The surface that the binder covers on VapC, a bacterial ribonuclease, is built mostly from helices and loops, with nonpolar side chains lying among charged groups and exposed backbone.

The target sequence: MIVLDTSVISEIFRPSPEPRVVEWLVSLTGDVAITSIALAELLAGVRRLPDGRRKDELAQRIGEAIAPYRGSRSVLAFDDDAAERYAEVLVSREAAGAPVGTAEAQIAAICLAHGATCATRNVKDFQHTGVELVDPWKGDA

The starting minibinder, 91 residues long: MRRRYRVSRESVEEIERLLDRLEEYFSRNEGYDEEASELKEEIMEVLEEISPNLAKRWVMLLVEPRDAEEFRYIKRKLIKALRRLLEEEEE

Predicted starting complex, target first:
Amino acid sequence: MIVLDTSVISEIFRPSPEPRVVEWLVSLTGDVAITSIALAELLAGVRRLPDGRRKDELAQRIGEAIAPYRGSRSVLAFDDDAAERYAEVLVSREAAGAPVGTAEAQIAAICLAHGATCATRNVKDFQHTGVELVDPWKGDA
Amino acid sequence: MRRRYRVSRESVEEIERLLDRLEEYFSRNEGYDEEASELKEEIMEVLEEISPNLAKRWVMLLVEPRDAEEFRYIKRKLIKALRRLLEEEEE
Repeated sequence: MIVLDTSVISEIFRPSPEPRVVEWLVSLTGDVAITSIALAELLAGVRRLPDGRRKDELAQRIGEAIAPYRGSRSVLAFDDDAAERYAEVLVSREAAGAPVGTAEAQIAAICLAHGATCATRNVKDFQHTGVELVDPWKGDA
Repeated sequence: MRRRYRVSRESVEEIERLLDRLEEYFSRNEGYDEEASELKEEIMEVLEEISPNLAKRWVMLLVEPRDAEEFRYIKRKLIKALRRLLEEEEE
């Protein structure tokens, strides 16, 4: 299972997405999911835009993009299994002396609860969490 | 009971026809049209029958009509991916 974080999803919504990220996304053969944390970040980003046509169009595009994920239960929640992984993530990061943001720790915990690889541009933000990482901009698995 | 369908030659041909019709819409450049929205929904329905994972990946690339050049690029990549899956399923 590959979990797409906000950085990967946001790239796809740009007017001209990085071709390497597009090629990586189309090359996937496994199950694909997003987290409720990444969804919350996307929705908040839209709400911060000034009211108008651009905001309405982006909201519609995000709603359409998320629909297949909701229909296949691929919007992964921060549940009680993730809460146990989150405690492990916090202790591991503290032991490594590496600060972690709350959102990154929650995303890492969800990925660990599902045995998933996290696709992100921000690999450093997830180091020492125990989650497997892939950076689609680098083209390596 | 909903079945997971494997990719078939017929389903790939159906998506190709729908993509060609949507490309023709962009070439006419008449602005937003309910036909374009319906074509996109039909494409997504066929993709979901082939593979929910394909549908999840490709919905992000097909969500909103772009200019004809970018759409043609996306179309070529999708067709190539579907033909590759068809070959793998027919081993």

The binder lays its third helix across this surface, with the second and fourth helices at the flanks. Structures and outcomes alike are computed, not measured, with each effect coming from a comparison of predicted interfaces. Each mutant is made from the best design so far, the parent sequence, and compared with it. All changes are in the binder.

Does p.Asn53Arg/p.Lys56Trp/p.Met60Trp weaken or strengthen predicted binding?

Result: It weakens it, and the model cannot place the mutant reliably. In the parent, Asn53 hydrogen-bonds to the backbone of target Gly30, Lys56 pairs with target Asp31, and Met60 rests on target Leu4, Ile9 and Tyr69, all from the third helix. Two bulky tryptophans may not fit here, though no single change can be blamed.

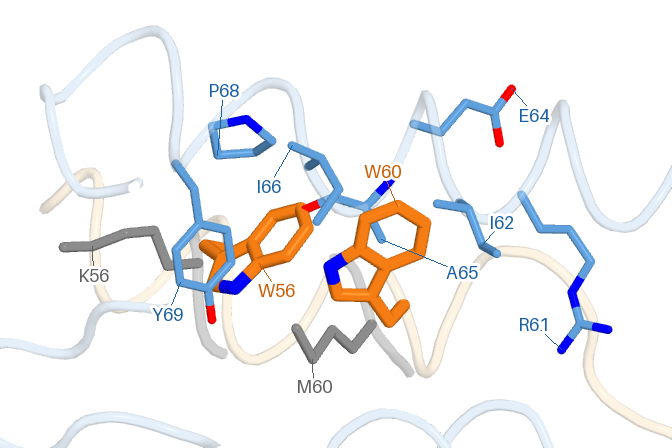
Changes p.Lys56Trp/p.Met60Trp laid onto the parent's pose near target Ala65, Pro68 and Tyr69, with old side chains gray, new ones orange and target residues blue. In every panel, a dashed line is a polar contact in that particular model; the discussion ignores those that don't recur across predictions.

If you tried p.Lys40His/p.Asn53Lys/p.Leu61Trp, what would you expect for binding?

Result: A predicted decline, with no dependable pose. Histidine, mostly uncharged, is a poor substitute in the salt bridge from Lys40, on the second helix, to target Glu64. Tryptophan may crowd target Ile12 and Val22, where Leu61 sits, and the Asn53 backbone bond is also at risk.

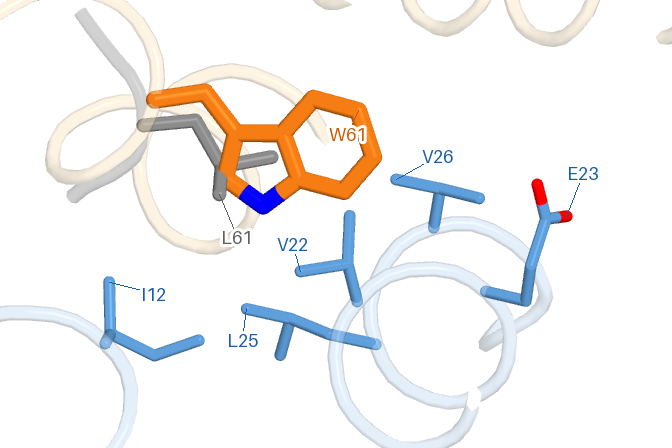
Change p.Leu61Trp laid onto the parent's pose, with target Ile12, Val22 and Leu25.

Does the p.Tyr73Arg mutant gain or lose affinity compared with the parent sequence?

Result: Neither; predicted affinity is about the same. Tyr73, on the fourth helix, hydrogen-bonds to target Glu23, whereas arginine finds no lasting partner despite its complementary charge. Binder Arg66 meanwhile reaches target Arg14 and Pro15, perhaps compensating. The parent stays.

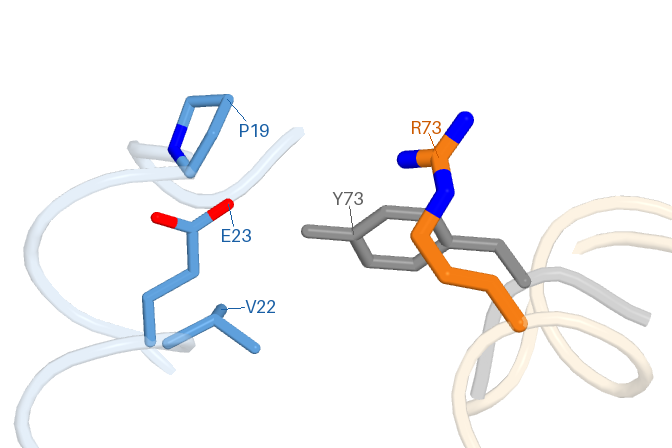
Change p.Tyr73Arg beside target Pro19, Val22 and Glu23.

Could p.Lys56Asn/p.Val63Lys/p.Tyr73Lys give the target a stronger partner?

Result: No, the prediction is a weaker one, with an uncertain placement. Asparagine lacks the reach and charge of Lys56, and lysine at 63 brings a charge to where valine nestles against target Phe13 and Ala65. These seem likelier causes than the loss of Tyr73, which has just proved replaceable.

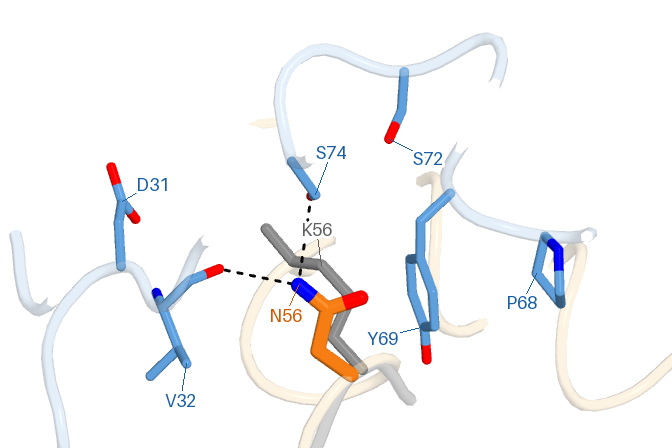
Change p.Lys56Asn with target Asp31, Val32 and Tyr69.

Is predicted binding weakened or strengthened by p.Asn53Thr/p.Leu61His/p.Lys77Asn?

Result: Weakened, and no clear pose emerges. Polar histidine replaces Leu61 against nonpolar target Ile12 and Val22, and fourth-helix Lys77 loses the charge that pairs it with target Glu23. Threonine may also miss the backbone bond that Asn53 makes.

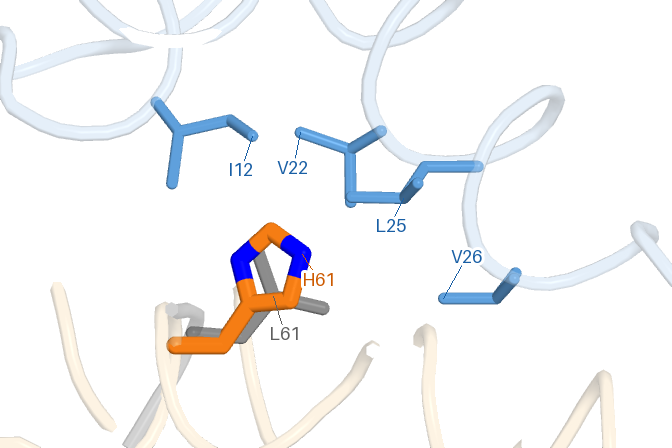
Change p.Leu61His facing target Ile12, Val22, Leu25 and Val26.

What would you anticipate for binding from p.Lys56Arg?

Result: A large predicted improvement. Like lysine, arginine lies against target Pro68 and Tyr69 and hydrogen-bonds to target Ser74 and the Val32 backbone. It gives up the salt bridge to target Asp31 but adds a hydrogen bond to target Ser72 and packing against Ser74, while binder Asn53 also reaches the Val32 backbone. The broad guanidinium group probably serves this cluster of oxygen atoms better than a single amine does. This mutant becomes the parent sequence.

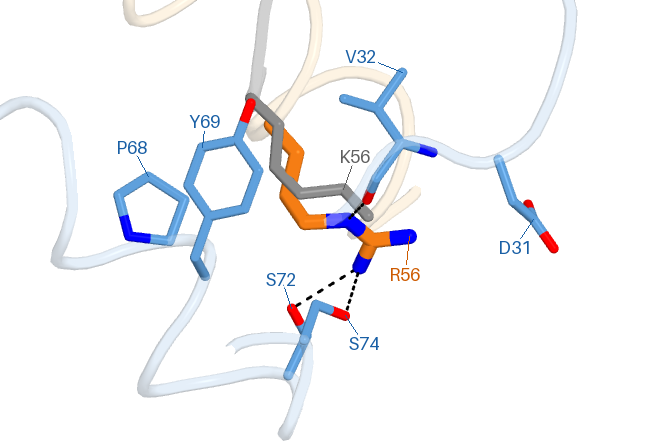
Change p.Lys56Arg among target Asp31, Val32, Pro68, Tyr69, Ser72 and Ser74.

Is affinity gained or lost with p.Asn53Glu/p.Arg56Glu/p.Leu61Tyr?

Result: Much is lost in the prediction, along with any reliable pose. Asn53 and Arg56 donate hydrogen bonds to the target's backbone; glutamate side chains cannot, and target Asp31 may repel them. Tyrosine also adds bulk where Leu61 now meets target Val22, Leu25 and Val26.

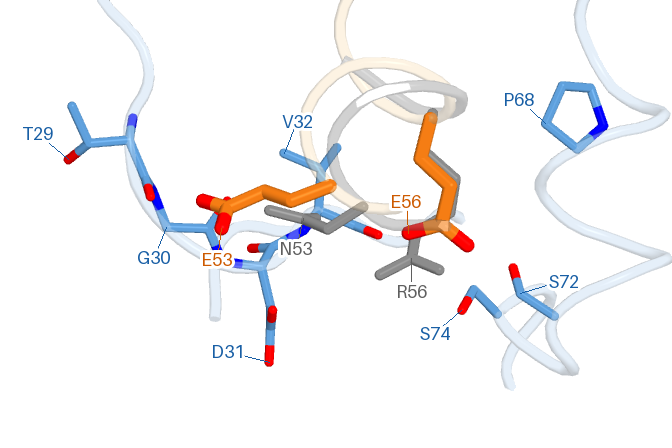
Changes p.Asn53Glu/p.Arg56Glu laid onto the parent's pose near target Gly30, Asp31 and Val32.

Does p.Ala55Val/p.Arg57Gln/p.Leu61Pro make the binder a stronger partner?

Result: No, a far weaker one is predicted, and its position is unresolved. Proline at 61 probably disrupts the third helix as well as removing leucine's packing. Glutamine may fall short of the target Leu28 backbone, which Arg57 bonds to, while Ala55 only grazes target Pro68.

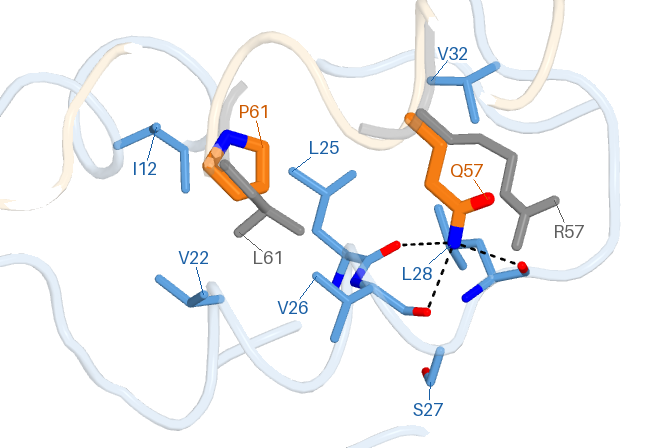
Changes p.Arg57Gln/p.Leu61Pro with target Val22, Leu25, Val26 and Leu28.

Does p.Lys40Ile/p.Arg66Phe/p.Lys77Thr weaken or strengthen the modelled interaction?

Result: It weakens it greatly, leaving no trustworthy pose. In the parent, Lys40 just brushes target Glu64, the loop residue Arg66 leans on target Pro17, and Lys77 touches target Val26. Such light contacts do not explain so large a drop, though losing three positive charges beside an acidic target may contribute.

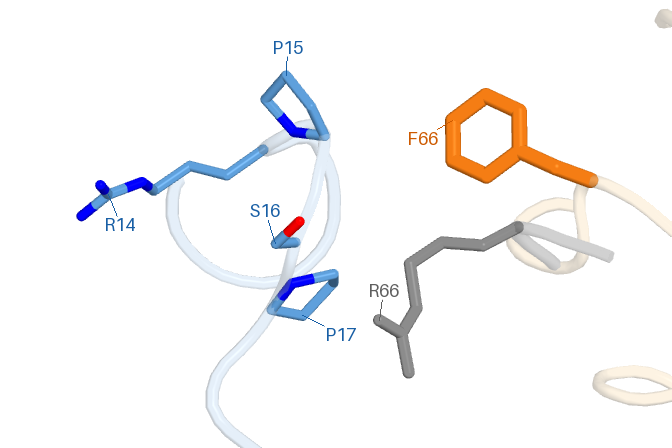
Change p.Arg66Phe laid onto the parent's pose beside target Pro15, Ser16 and Pro17.

Suppose you make p.Met60Gln/p.Glu64Lys/p.Glu70Gly: what happens to binding?

Result: A steep predicted decline, with no settled placement. Glutamine is polar, whereas Met60 packs against target Ile9, Ala65 and Tyr69. Lysine turns the salt bridge between binder Glu64 and target Arg61 into a possible repulsion. Glu70 hardly meets the target, but glycine could loosen the fourth helix.

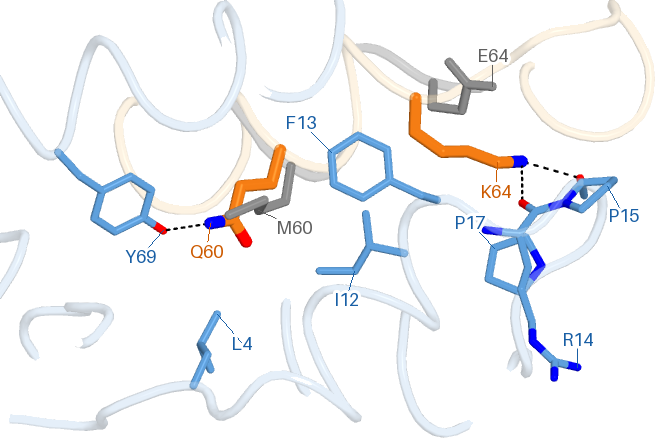
Changes p.Met60Gln/p.Glu64Lys with target Leu4, Ile12, Phe13 and Tyr69.

Does the p.Arg56Asn/p.Arg66Ile/p.Glu70Leu mutant gain or lose affinity?

Result: It is predicted to lose a great deal, and the model cannot settle on a pose. Asparagine is probably too short to span target Val32, Ser72 and Ser74 as Arg56 does. The other two changes affect lighter contacts, but their share is unknown.

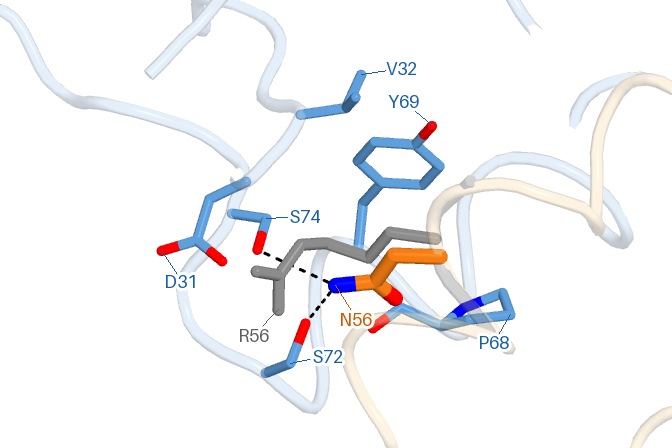
Change p.Arg56Asn near target Val32, Tyr69, Ser72 and Ser74.

Would the target find a stronger partner in p.Arg56Thr/p.Arg66Gln/p.Lys77Met?

Result: No, a much weaker one by prediction, again without a reliable placement. Short, branched threonine seems unable to reproduce the Arg56 hydrogen-bond network. The changes at 66 and 77 also remove positive charge and alter the residues touching target Pro17 and Val26.

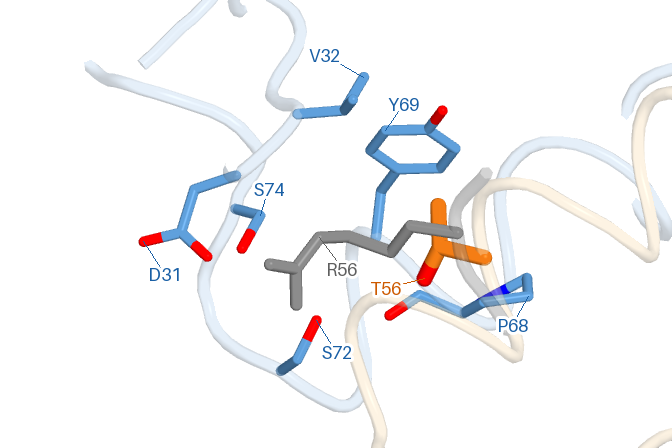
Change p.Arg56Thr laid onto the parent's pose near target Val32, Ser72 and Ser74.

Does p.Arg57Ala/p.Val63Ala/p.Arg66Gln strengthen or weaken predicted binding?

Result: It weakens it sharply, and the pose becomes uncertain. Alanine cannot make the Arg57 bond to the target Leu28 backbone, and it fills less of the space Val63 occupies against target Arg61, Glu64 and Ala65. With Arg66 also changed, keeping Arg56 is apparently not enough.

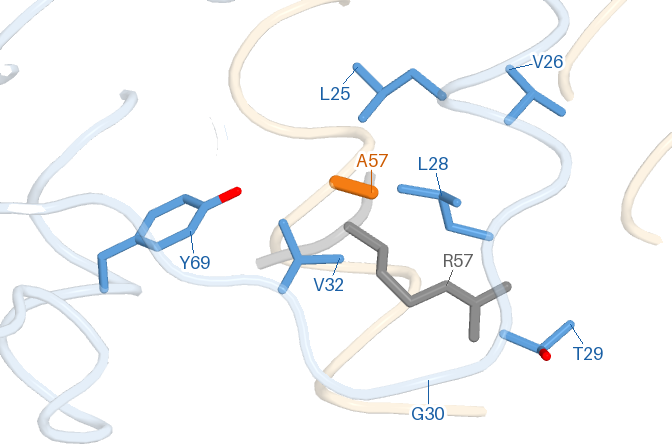
Change p.Arg57Ala with target Leu25, Leu28 and Val32.

If you tried p.Lys40Arg/p.Glu64Asn/p.Pro65Val, what outcome would you anticipate?

Result: An improvement in predicted binding. Arg40 forms a salt bridge with target Glu64, which lysine was only brushing. Asn64 gives up glutamate's salt bridge to target Arg61 and lies against target Ile12 and Phe13, while loop position 65 makes no stable contact before or after. Elsewhere, binder Ser37 bonds to target Gln60 and Glu64, and Arg56 pairs with target Asp31. The credit cannot be divided, and all three changes enter the parent sequence.

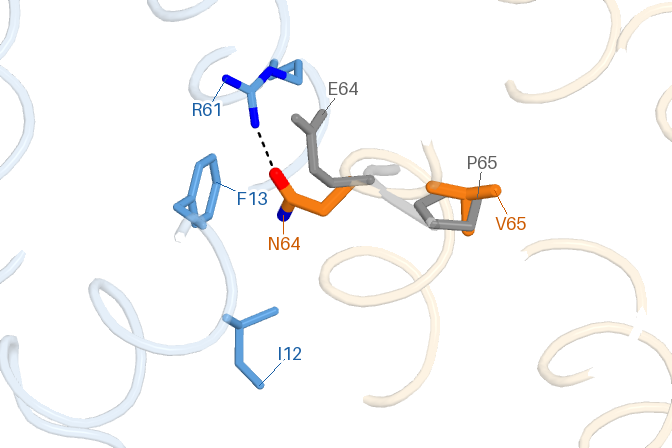
Changes p.Glu64Asn/p.Pro65Val near target Ile12, Phe13 and Arg61.

Compared with that parent, does p.Tyr25Met/p.Arg57Lys/p.Asn64Met gain or lose affinity?

Result: It gains predicted affinity. Lys57 keeps arginine's bond to the target Leu28 backbone, adds one to the Val26 backbone, and packs along Leu25 and Val26. Met64 reaches target Ile12, Pro17 and Val22, a nonpolar patch that plausibly suits it better than asparagine, and its backbone bonds to target Arg61. Position 25, on the first helix, stays clear of the target. The three changes are carried forward together.

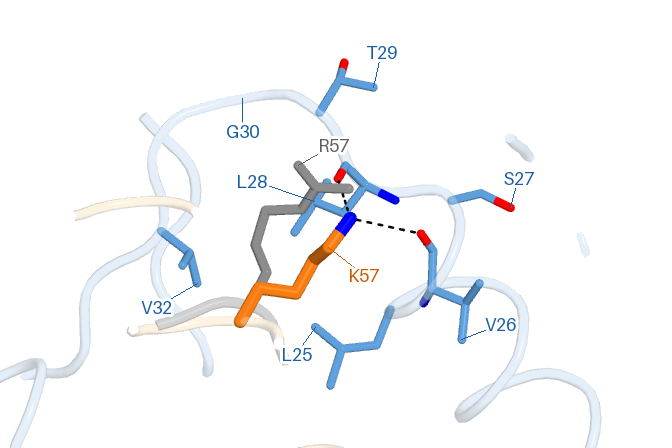
Change p.Arg57Lys with target Leu25, Val26 and Leu28.

Could p.Glu24Asp/p.Val63Asn/p.Glu91Gln give the target a stronger partner?

Result: No, a weaker one is predicted. Asn63 keeps valine's backbone bond to target Arg61 but no longer packs against that residue or target Phe13, and binder Asn53 trades its bonds to the target's backbone for one to Asp31. Positions 24 and 91 make no steady contact, so the polar change at 63 is the likeliest cause. The parent stays.

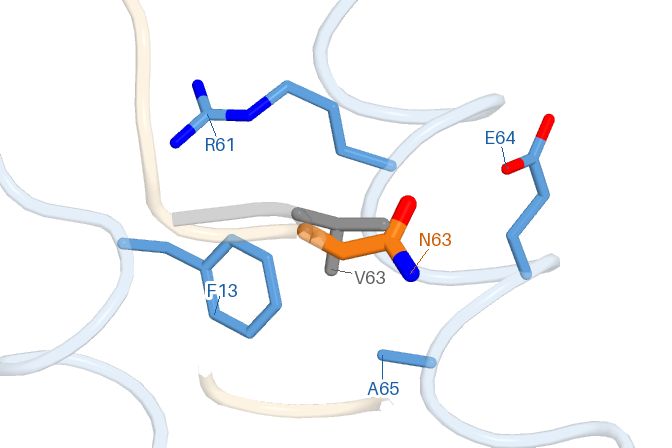
Change p.Val63Asn with target Phe13, Arg61, Glu64 and Ala65.

Does p.Arg56Lys/p.Lys57Phe/p.Ile74Val weaken or strengthen predicted binding?

Result: It weakens it greatly, with no dependable pose. Lysine at 56 reverses the earlier favorable change, and the phenylalanine ring cannot donate the hydrogen bonds Lys57 makes to the target's backbone. Ile74, on the fourth helix, only skims target Val26 and probably matters less.

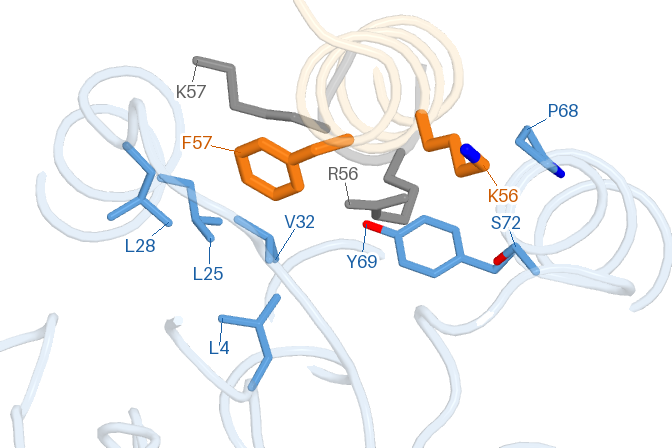
Changes p.Arg56Lys/p.Lys57Phe with target Leu25, Leu28, Val32 and Tyr69.

The best design overall carries p.Tyr25Met/p.Lys40Arg/p.Lys56Arg/p.Arg57Lys/p.Glu64Met/p.Pro65Val. It is predicted to bind far better than the starting design, with a confidently modelled interface.

Its sequence: MRRRYRVSRESVEEIERLLDRLEEMFSRNEGYDEEASELREEIMEVLEEISPNLARKWVMLLVMVRDAEEFRYIKRKLIKALRRLLEEEEE

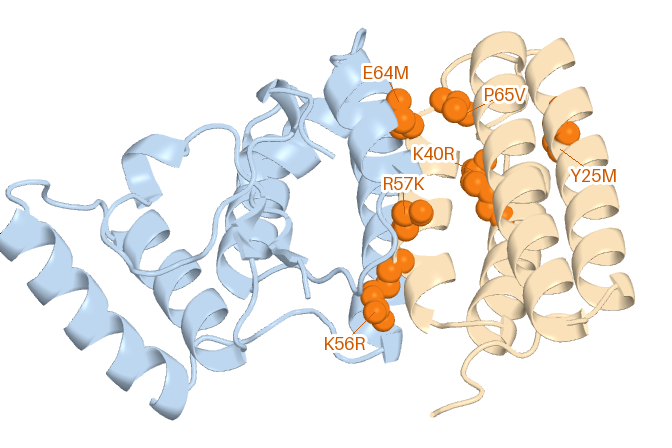
The whole final complex, with the target pale blue, the binder pale orange and side chains that differ from the start as orange spheres.

What, then, does this target want from a binder? The predictions favor a third helix with hydrogen-bond donors at one end and nonpolar side chains toward the other. The clearest preference is arginine at 56, the only gain traced to a single change, reaching target Asp31, Val32, Ser72 and Ser74. Beside it, Asn53 and a long basic residue at 57, lysine in the best design, bond to the target's exposed backbone.

Further along, the predictions favor Met60 against target Leu4 and Tyr69, Leu61 against target Leu25 and Val26, Val63 against target Phe13, and Met64 against target Ile12, Pro17 and Val22. On the flanks, Arg40 pairs with target Glu64, while the Tyr73 hydrogen bond appears dispensable.

They disfavor short or acidic residues at 56, polar ones at 60 and 63, large rings at 56, 57, 60 and 61, and proline within the third helix. These warnings come from mutants with several changes, so each is less certain than the preference for Arg56.